# Notebook: a nanobody on a YokE-like PH domain

The surface under study was a patch of strands and loops on a YokE-like PH domain-containing protein from Clostridia; the sequence used may be only one domain of it. The patch mixed a greasy center with a rim rich in charge, both acidic and basic. The binder was a nanobody, a single antibody domain that reaches its target mainly through three loops, CDR1, CDR2 and CDR3.

Every pose, contact and ranking below is a structure prediction model's opinion of the interface; nothing was measured at a bench.

Target sequence: MDFAMSVLKEDENILASLKCNLKSFIDFTIVDENGVLLVTDTRVLFCKYIGRNLSVVHNFDYKLITSFNLKEDDDKNKYIIFKYNGDRVKITNIQSGDILKVCEVISNKQRVL

Starting nanobody: QVQLVESGGGLVQAGGSLRLSCAASGYLFNIFAFGWFRQAPGKEREGVAAMSSSGGSTLYADSVKGRFTISRDKGKNTVYLQMDSLKPEDTATYYCAAFDDSDSSKDFVHWGQGTQVTVSS

Predicted structure:
Amino acid sequence: MDFAMSVLKEDENILASLKCNLKSFIDFTIVDENGVLLVTDTRVLFCKYIGRNLSVVHNFDYKLITSFNLKEDDDKNKYIIFKYNGDRVKITNIQSGDILKVCEVISNKQRVL
Amino acid sequence: QVQLVESGGGLVQAGGSLRLSCAASGYLFNIFAFGWFRQAPGKEREGVAAMSSSGGSTLYADSVKGRFTISRDKGKNTVYLQMDSLKPEDTATYYCAAFDDSDSSKDFVHWGQGTQVTVSS
């Protein structure tokens, strides 16, 4: 995650990450954006690779995340689903990273808020 | 299964207004966005307006910005397209769409049957 520091605020620390897709609606089409979900001590980010660098695509405030769930589809592939400010967000194609740590951090942040 | 039923189309004079309605029914849990599309004879179907299922985010085609407004009544699962300052080039069949994020191999976009809008000069 060497290049991940370019998207973080000063003194912000990554607690967990996933290489994954996020389903987005761009220009009237459904797009599976490949990137990295970064779970930090202050927020959740979804970032996309541009060459060797990351660019922030979505910034999720912990207090607006609700209904967070880890689920399995019929092929036993794990996915994450939650609501952000009332809208459904789906994280799929989890290729690497500590899924359980991601869930743990988000759950803990929800309890203290 | 998601079902979408459009209504409110018709004939209107240029400069006039119409409101289209789309009644959504069935299992809507996995619908993350709703949209309106249109297709004129001899042209490809194009996006007109869309909104996230909560209504917090909207998207409009450049050709309709400032004239059309997408909205919804979450209690009735109805999506609206308010069309003001209509032009003859808005003449088309208008389709409601629901964007489904369940298993992508089957029903990721649900379409209505369409409603005709004709704008005369």
């Amino acid at each position: 995650m060497d290049f991940a520091m370019s998207v973080l605020k000063e003194d912000e620390n990554i607690l967990a990450s996933l290489k994954c897709n996020l389903k987005s609606f761009i220009d009237f089409t459904i797009v599976d954006e490949n990137g990295v979900l970064l779970v930090t001590d202050t927020r959740v980010l979804f970032c996309k690779y541009i060459g060797r660098n990351l660019s922030v695509v979505h910034n999720f405030d912990y207090k607006l995340i609700t209904s967070f769930n880890l689920k399995e589809d019929d092929d036993k592939n794990k996915y994450i689903i939650f609501k952000y400010n009332g809208d459904r967000v789906k994280i799929t194609n989890i290729q690497s990273g500590d899924i359980l740590k991601v869930c743990e951090v988000i759950s803990n942040k929800q309890r203290v808020l | 299964q998601v079902q979408l039923v459009e209504s409110g189309g018709g004939l209107v004079q240029a400069g006039g207004s119409l409101r289209l309605s789309c009644a959504a029914s069935g299992y809507l849990f996995n619908i993350f966005a709703f949209g309106w599309f249109r297709q004129a004879p001899g042209k490809e179907r194009e996006g007109v307006a869309a909104m996230s299922s909560s209504g917090g985010s909207t998207l409009y085609a450049d050709s309709v910005k400032g004239r059309f407004t997408i909205s919804r009544d979450k209690g009735k699962n109805t999506v609206y397209l308010q069309m003001d300052s209509l032009k003859p080039e808005d003449t088309a069949t208008y389709y409601c769409a629901a964007f489904d994020d369940s298993d992508s191999s089957k029903d990721f976009v649900h379409w209505g049957q369409g409603t005709q809008v004709t704008v005369s000069s």

Residues were numbered straight along each chain as shown, not by an antibody numbering scheme.

In the starting pose, target Phe25, Phe28 and Ile30 formed the greasy center. Binder Phe32 (CDR1), Ala50 and Leu59 (CDR2), Phe99 (CDR3) and the framework residue Phe37 all lay against parts of it. Around them, binder Asn30 hydrogen-bonded to target Arg88, binder Ser52 and Ser54 to target Asp87, and binder Asp101 formed a salt bridge with target Arg88. Binder Asp103 sat near target Asp74, a pairing of like charges. Each mutant below carried one change to the running best.

## G55S

Gly55, in CDR2, made only marginal contact with target Asp87. The change added a small polar side chain.

The mutant scored below the starting design, which remained the running best. Ser55 still only grazed the target, now at Gly86 and Asp87, while binder Leu59 lost its contact with target Phe25. New backbone hydrogen bonds from binder Asp103 and Ser104 did not make up the difference. The lost greasy contact may have contributed, but the contacts don't settle the cause.

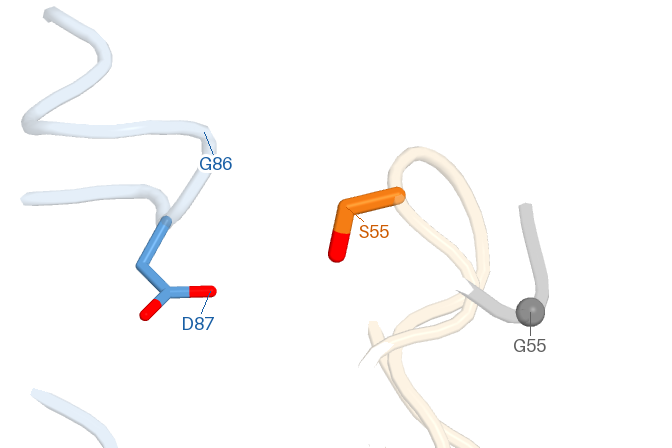
Close-up of G55S with target Gly86 and Asp87, the old binder laid onto the new pose; the old side chain is gray, the new one orange and the target's residues blue. Each close-up shows one of several predicted models, with close polar atoms joined by dashes; the text goes by what most predictions agree on, which may be fewer bonds.

## L59Y

Leu59, in CDR2, rested against target Phe25, Asp27 and Phe28. The change kept a large side chain but made it aromatic, with a polar hydroxyl.

Computed binding went down sharply, and the starting design was kept. The model could not settle on a placement for this mutant, so there were no new contacts to read. A plausible inference is that the longer, rigid ring did not fit the space leucine had filled.

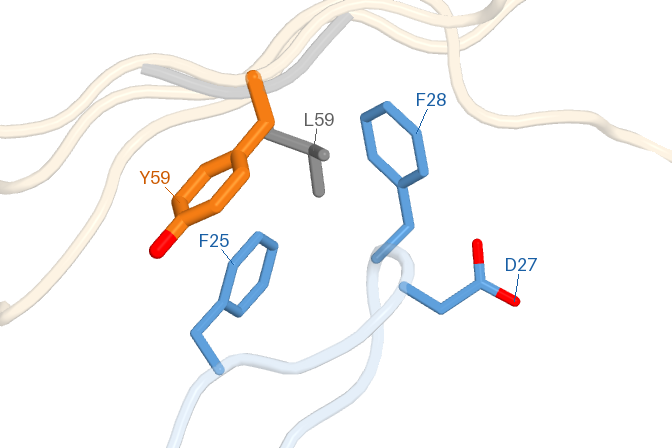
Close-up of L59Y with target Phe25, Asp27 and Phe28, the mutant laid onto the earlier design's pose.

## N30G

Asn30, in CDR1, hydrogen-bonded to target Arg88 and lay against it. The change removed the side chain entirely.

Computed binding held level, so the starting design stayed in place. Gly30 kept only a slight touch on target Arg88. The hydrogen bond was gone, yet the ranking hardly moved, which suggests that this polar contact contributed little to the predicted binding.

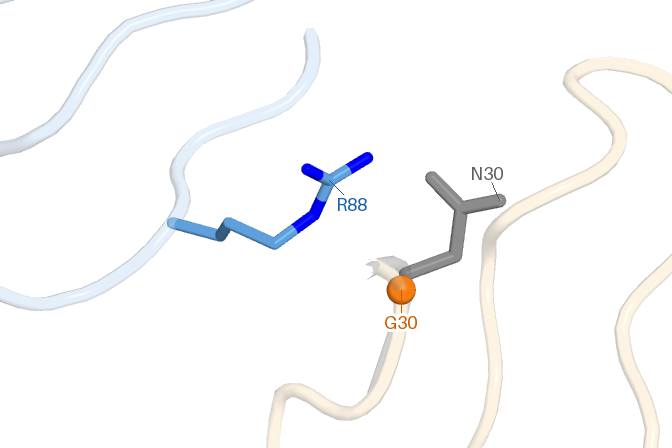
Close-up of N30G with target Arg88.

## A50L

Ala50, in CDR2, sat against target Phe25 and Phe28. The change put a larger greasy side chain in the same spot.

The mutant came out far behind in the prediction and was not carried forward. No trustworthy pose emerged. Since leucine is as greasy as the site would seem to want, size is the likelier problem: the extra bulk probably had no room between the binder and the two phenylalanines.

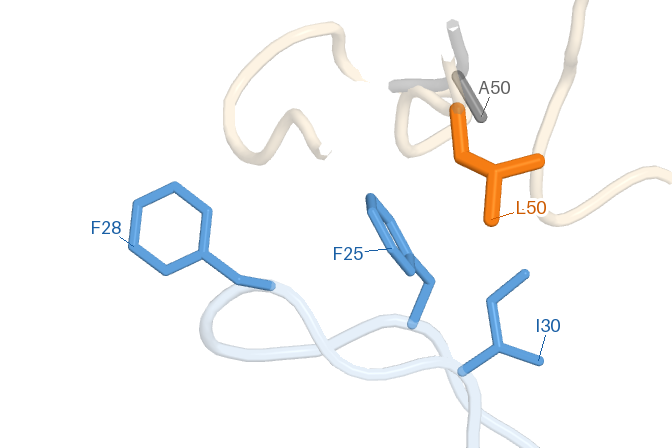
Close-up of A50L with target Phe25, Phe28 and Ile30.

## F99I

Phe99, in CDR3, lay against target Phe25 and Ile30. The change swapped its ring for a smaller, branched aliphatic side chain.

There was no real predicted gain or loss, and the starting design remained the running best. Ile99 touched the same two target residues. Greasy contact seems to have been preserved without the ring.

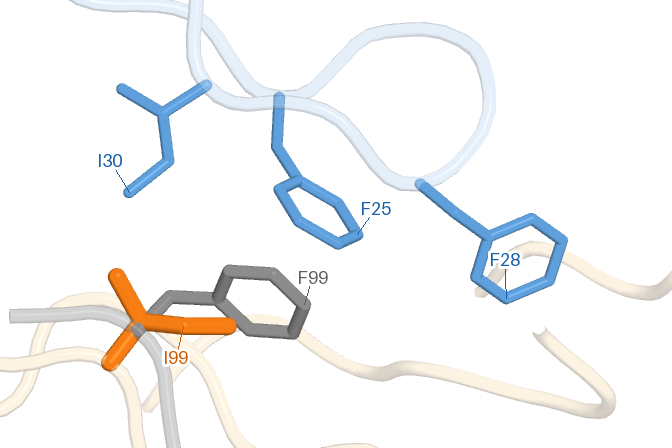
Close-up of F99I with target Phe25, Phe28 and Ile30.

## S102F

Ser102, in CDR3, only brushed target Lys90. The change introduced a large aromatic side chain.

The mutant scored about even with the running best, which was kept. Phe102 found no lasting contact of its own. Nearby, binder Asp103 gained a salt bridge with target Lys71, and the backbones of Asp103 and Ser104 hydrogen-bonded to target Tyr79, but binder Phe32 lost its contact with target Phe25. These shifts may have offset one another.

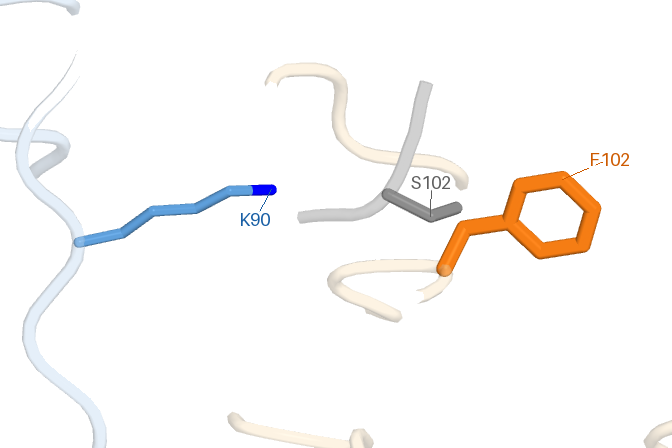
Close-up of S102F with target Lys90.

## F29D

Phe29, in CDR1, had a glancing contact with target Arg88. The change replaced a greasy ring with a smaller, negatively charged side chain.

Here the mutant came out ahead in the prediction and became the running best. The backbone of Asp29 now hydrogen-bonded to target Arg88. The side chain itself showed no listed contact, but a negative charge near a positive arginine is a reasonable inference for the gain.

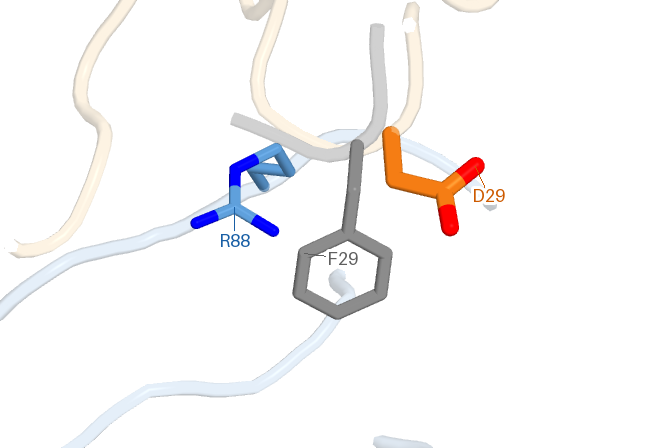
Close-up of F29D with target Arg88.

## F99L

With Asp29 in place, Phe99 still lay against target Phe25 and Ile30. This change tried leucine, an aliphatic side chain close in size to the isoleucine tested earlier.

There was a large predicted loss, and the F29D design was retained. The model gave no pose it could stand behind. Isoleucine had been tolerated here, so neither the missing ring nor the smaller size explains the result. The contacts leave the difference unexplained.

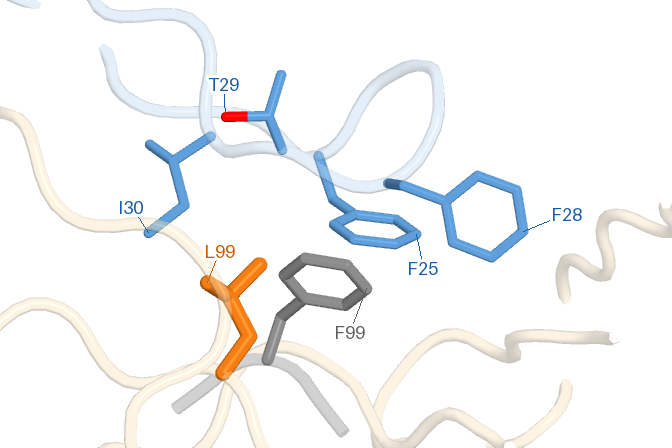
Close-up of F99L with target Phe25, Phe28, Thr29 and Ile30.

## L59I

Leu59 was revisited; it touched target Phe25, Asp27 and Phe28. The change moved the branch of the side chain closer to the backbone while keeping its size and greasy character.

Computed binding was essentially unchanged, and the running best stayed as it was. Ile59 kept its contacts with target Phe25 and Phe28 but not with target Asp27. The likely reason is that the two phenylalanines still met an aliphatic side chain of similar bulk.

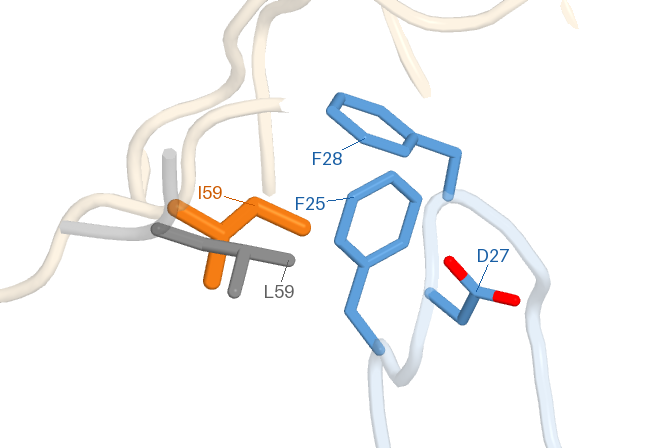
Close-up of L59I with target Phe25, Asp27 and Phe28.

## F32Y

Phe32, in CDR1, now lay against target Phe25, Ile30 and Arg88. The change added one hydroxyl to the ring.

The mutant scored below the running best and was set aside. Tyr32 kept only target Ile30, and binder Asp103 lost both its hydrogen bond to target Tyr79 and its contact with that residue. The added polar group probably suited this greasy spot poorly.

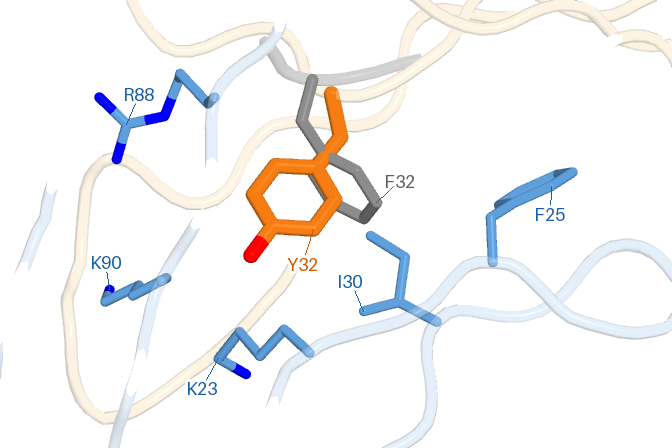
Close-up of F32Y with target Lys23, Phe25, Ile30, Arg88 and Lys90.

## S52Y

Ser52, in CDR2, hydrogen-bonded to target Asp87. The change exchanged this small polar side chain for a large aromatic one that also carries a hydroxyl.

Computed binding fell a long way, and the F29D design was kept. The whole pose shifted. Tyr52 leaned on target Asp87 without the hydrogen bond, and neighboring Ser54 lost its own hydrogen bonds to that aspartate and its contact with target Gly86. The bulk of tyrosine likely pushed this part of CDR2 out of place.

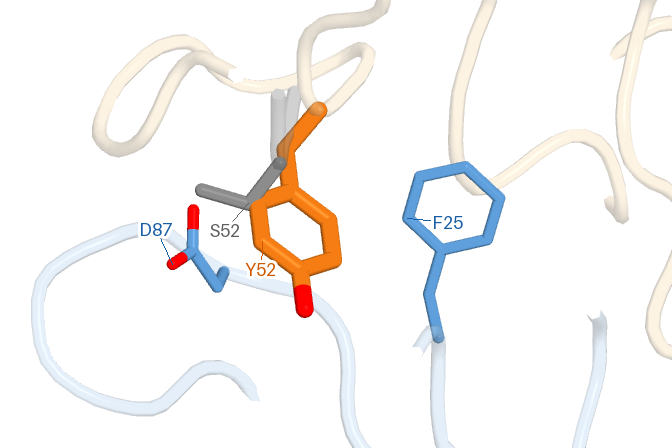
Close-up of S52Y with target Phe25 and Asp87.

## D103Y

Asp103, in CDR3, hydrogen-bonded to target Tyr79 and rested against it. The change removed a negative charge and added an aromatic ring.

The prediction put this mutant level with the running best, which was not replaced. Tyr103 turned to a different set of target residues, Asp73, Asn77 and Thr92. The new contact area may have paid for the lost hydrogen bond.

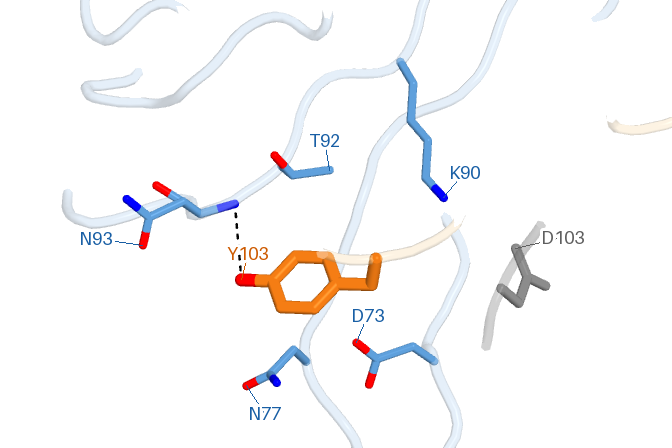
Close-up of D103Y with target Asp73, Asn77, Lys90, Thr92 and Asn93, the old binder laid onto the new pose.

## A33V

Ala33, at the end of CDR1, had no lasting contact with the target. The change made the side chain slightly larger and greasier.

A predicted gain followed, and this design, with Asp29 and Val33, became the running best. Val33 now reached target Phe25. Elsewhere, binder Asp103 no longer lay against target Tyr79. The new greasy contact with the phenylalanine is the likeliest reason for the improvement.

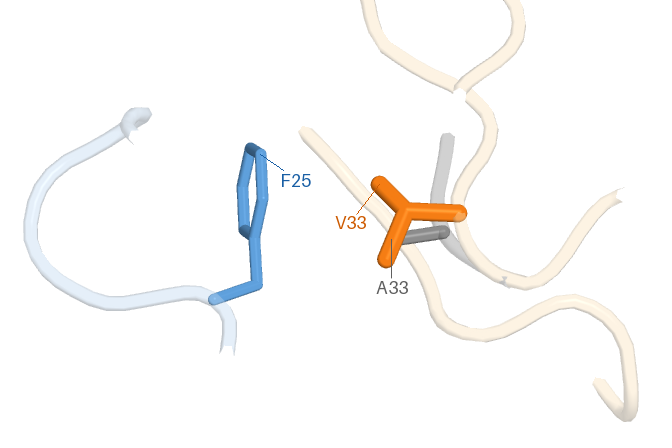
Close-up of A33V with target Phe25.

## S53G

Ser53, in CDR2, made slight contact with target Gly86 and Asp87. The change took its side chain away.

The mutant neither rose nor fell appreciably in the ranking, so the running best carried on. Gly53 still brushed target Asp87. Binder Asp101 picked up target Lys23 while binder Leu59 let go of target Asp27. A side chain with so little contact probably had little to lose.

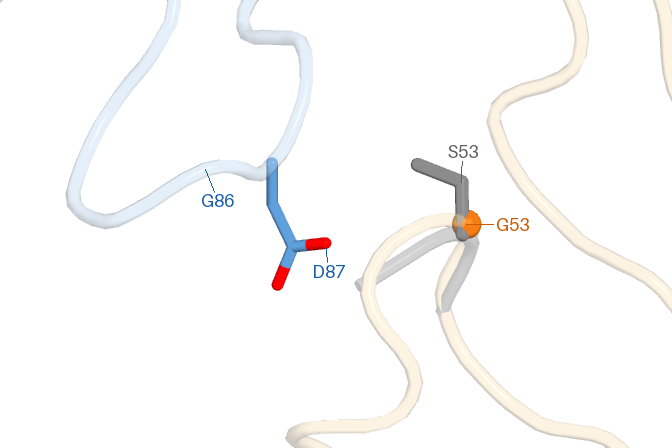
Close-up of S53G with target Gly86 and Asp87.

## S52Y with Val33 in place

The serine-to-tyrosine change was repeated on the improved background, where Ser52 again hydrogen-bonded to target Asp87.

It again scored far below the running best, which was retained. Tyr52 lay against target Asp87 but made no hydrogen bond. Ser54 lost its backbone hydrogen bond to the same aspartate and its contact with target Gly86, and binder Asp101 lost contact with target Arg88. The repeat strengthens the inference that this site has little room for a large ring.

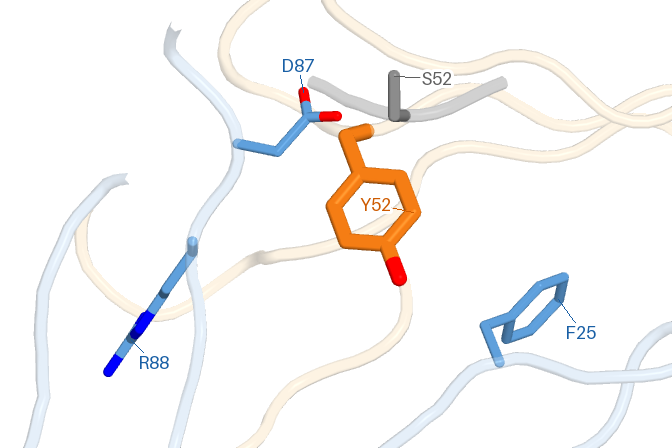
Close-up of S52Y, on the Val33 background, with target Phe25, Asp87 and Arg88.

## F99Y

Phe99 lay against target Phe25 and Ile30, as before. This change kept the ring and added a hydroxyl.

Computed binding stayed about the same, and the running best did not change. Tyr99 hydrogen-bonded to target Lys23 and lay against it and target Ile30, but no longer against target Phe25. Meanwhile binder Asp107 lost its salt bridge with target Lys23. One polar contact with the lysine may simply have replaced another.

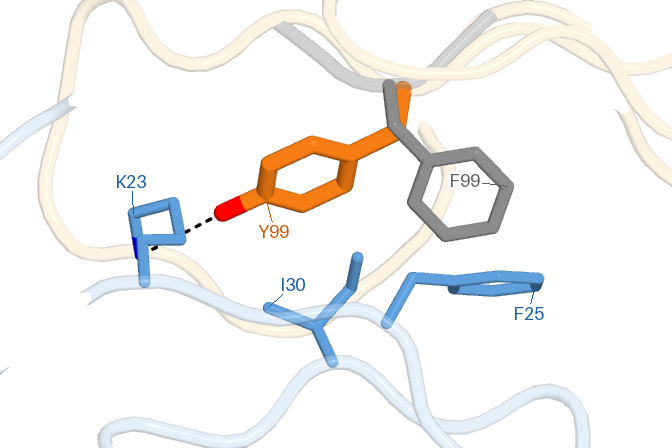
Close-up of F99Y with target Lys23, Phe25 and Ile30.

## V33I

Val33, the residue introduced earlier, touched target Phe25. The change lengthened it by one carbon.

No meaningful difference appeared in the prediction, and Val33 was kept. Ile33 made the same contact with target Phe25. The extra carbon apparently found nothing further to touch.

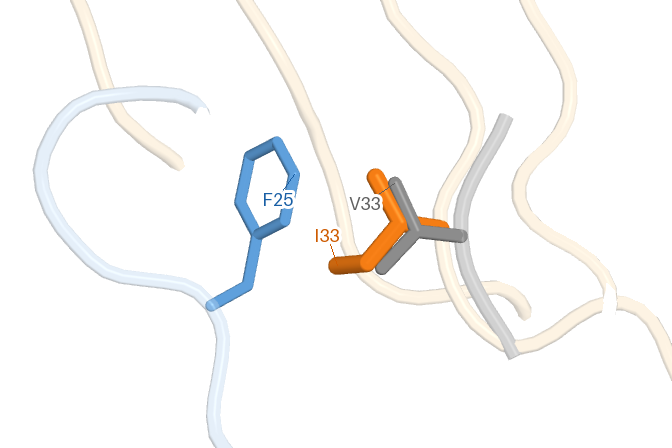
Close-up of V33I with target Phe25.

## D101L

Asp101, in CDR3, formed a salt bridge with target Arg88, lay against target Arg88 and Lys90, and hydrogen-bonded to target Lys90 through its backbone. The change replaced its charge with a greasy side chain.

The mutant scored above the running best and took its place. Leu101 rested against target Lys23, Ile30 and Lys90, and its backbone hydrogen-bonded to target Arg88. Binder Asp103 now formed a salt bridge with that arginine, and binder Phe32 regained target Phe25. Probably the leucine added greasy contact while a neighboring aspartate took over the charge pairing.

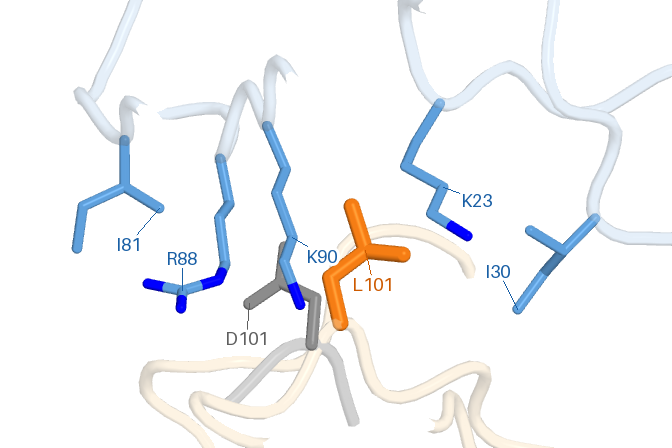
Close-up of D101L with target Lys23, Ile30, Ile81, Arg88 and Lys90.

## The final design

The overall best was the design carrying F29D, A33V and D101L together. It scored far above the starting nanobody, and its modelled interface was a confident one. Whether it binds in reality remains unknown.

Final nanobody: QVQLVESGGGLVQAGGSLRLSCAASGYLDNIFVFGWFRQAPGKEREGVAAMSSSGGSTLYADSVKGRFTISRDKGKNTVYLQMDSLKPEDTATYYCAAFDLSDSSKDFVHWGQGTQVTVSS

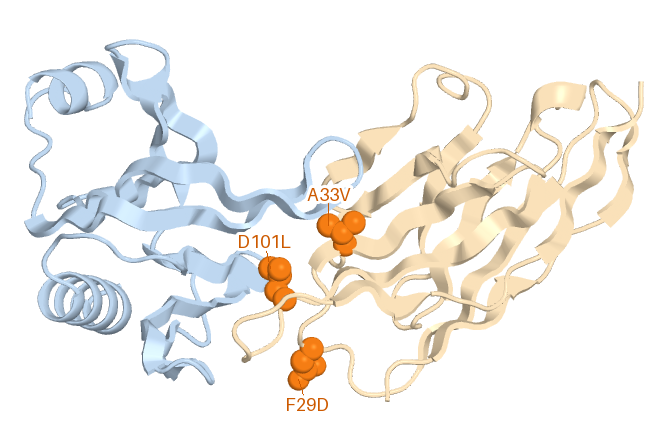
The whole final complex, with the target in pale blue, the binder in pale orange, and the side chains that differ from the start as orange spheres.

## What this target wants from a binder

The predictions favor a greasy core that meets target Phe25, Phe28 and Ile30 with side chains of the right size. Position 50 favored small alanine over leucine. Position 59 accepted leucine or isoleucine but not tyrosine. Position 33 gained from valine, and isoleucine did equally well. At position 32, phenylalanine was preferred to tyrosine. Position 99 accepted phenylalanine, isoleucine and tyrosine, yet leucine failed there for no clear reason, so similar side chains should not be assumed interchangeable.

Along the rim, the predictions favor a small serine at position 52, beside target Asp87; tyrosine failed there on two backgrounds. They also favor aspartate at position 29, near the basic target residues Lys83 and Arg88. At position 101, leucine outdid aspartate, perhaps because binder Asp103 could still pair with target Arg88. That pairing is not proven essential, since tyrosine at 103 had held level before leucine was introduced at 101.

Positions 30, 53 and 102 tolerated the single changes tried, so their contacts appear less decisive. Glycine was preferred to serine at position 55. Above all, the predictions advise against adding bulk to CDR2 where it lies close to the target, and against judging a change by its hydrogen bonds alone.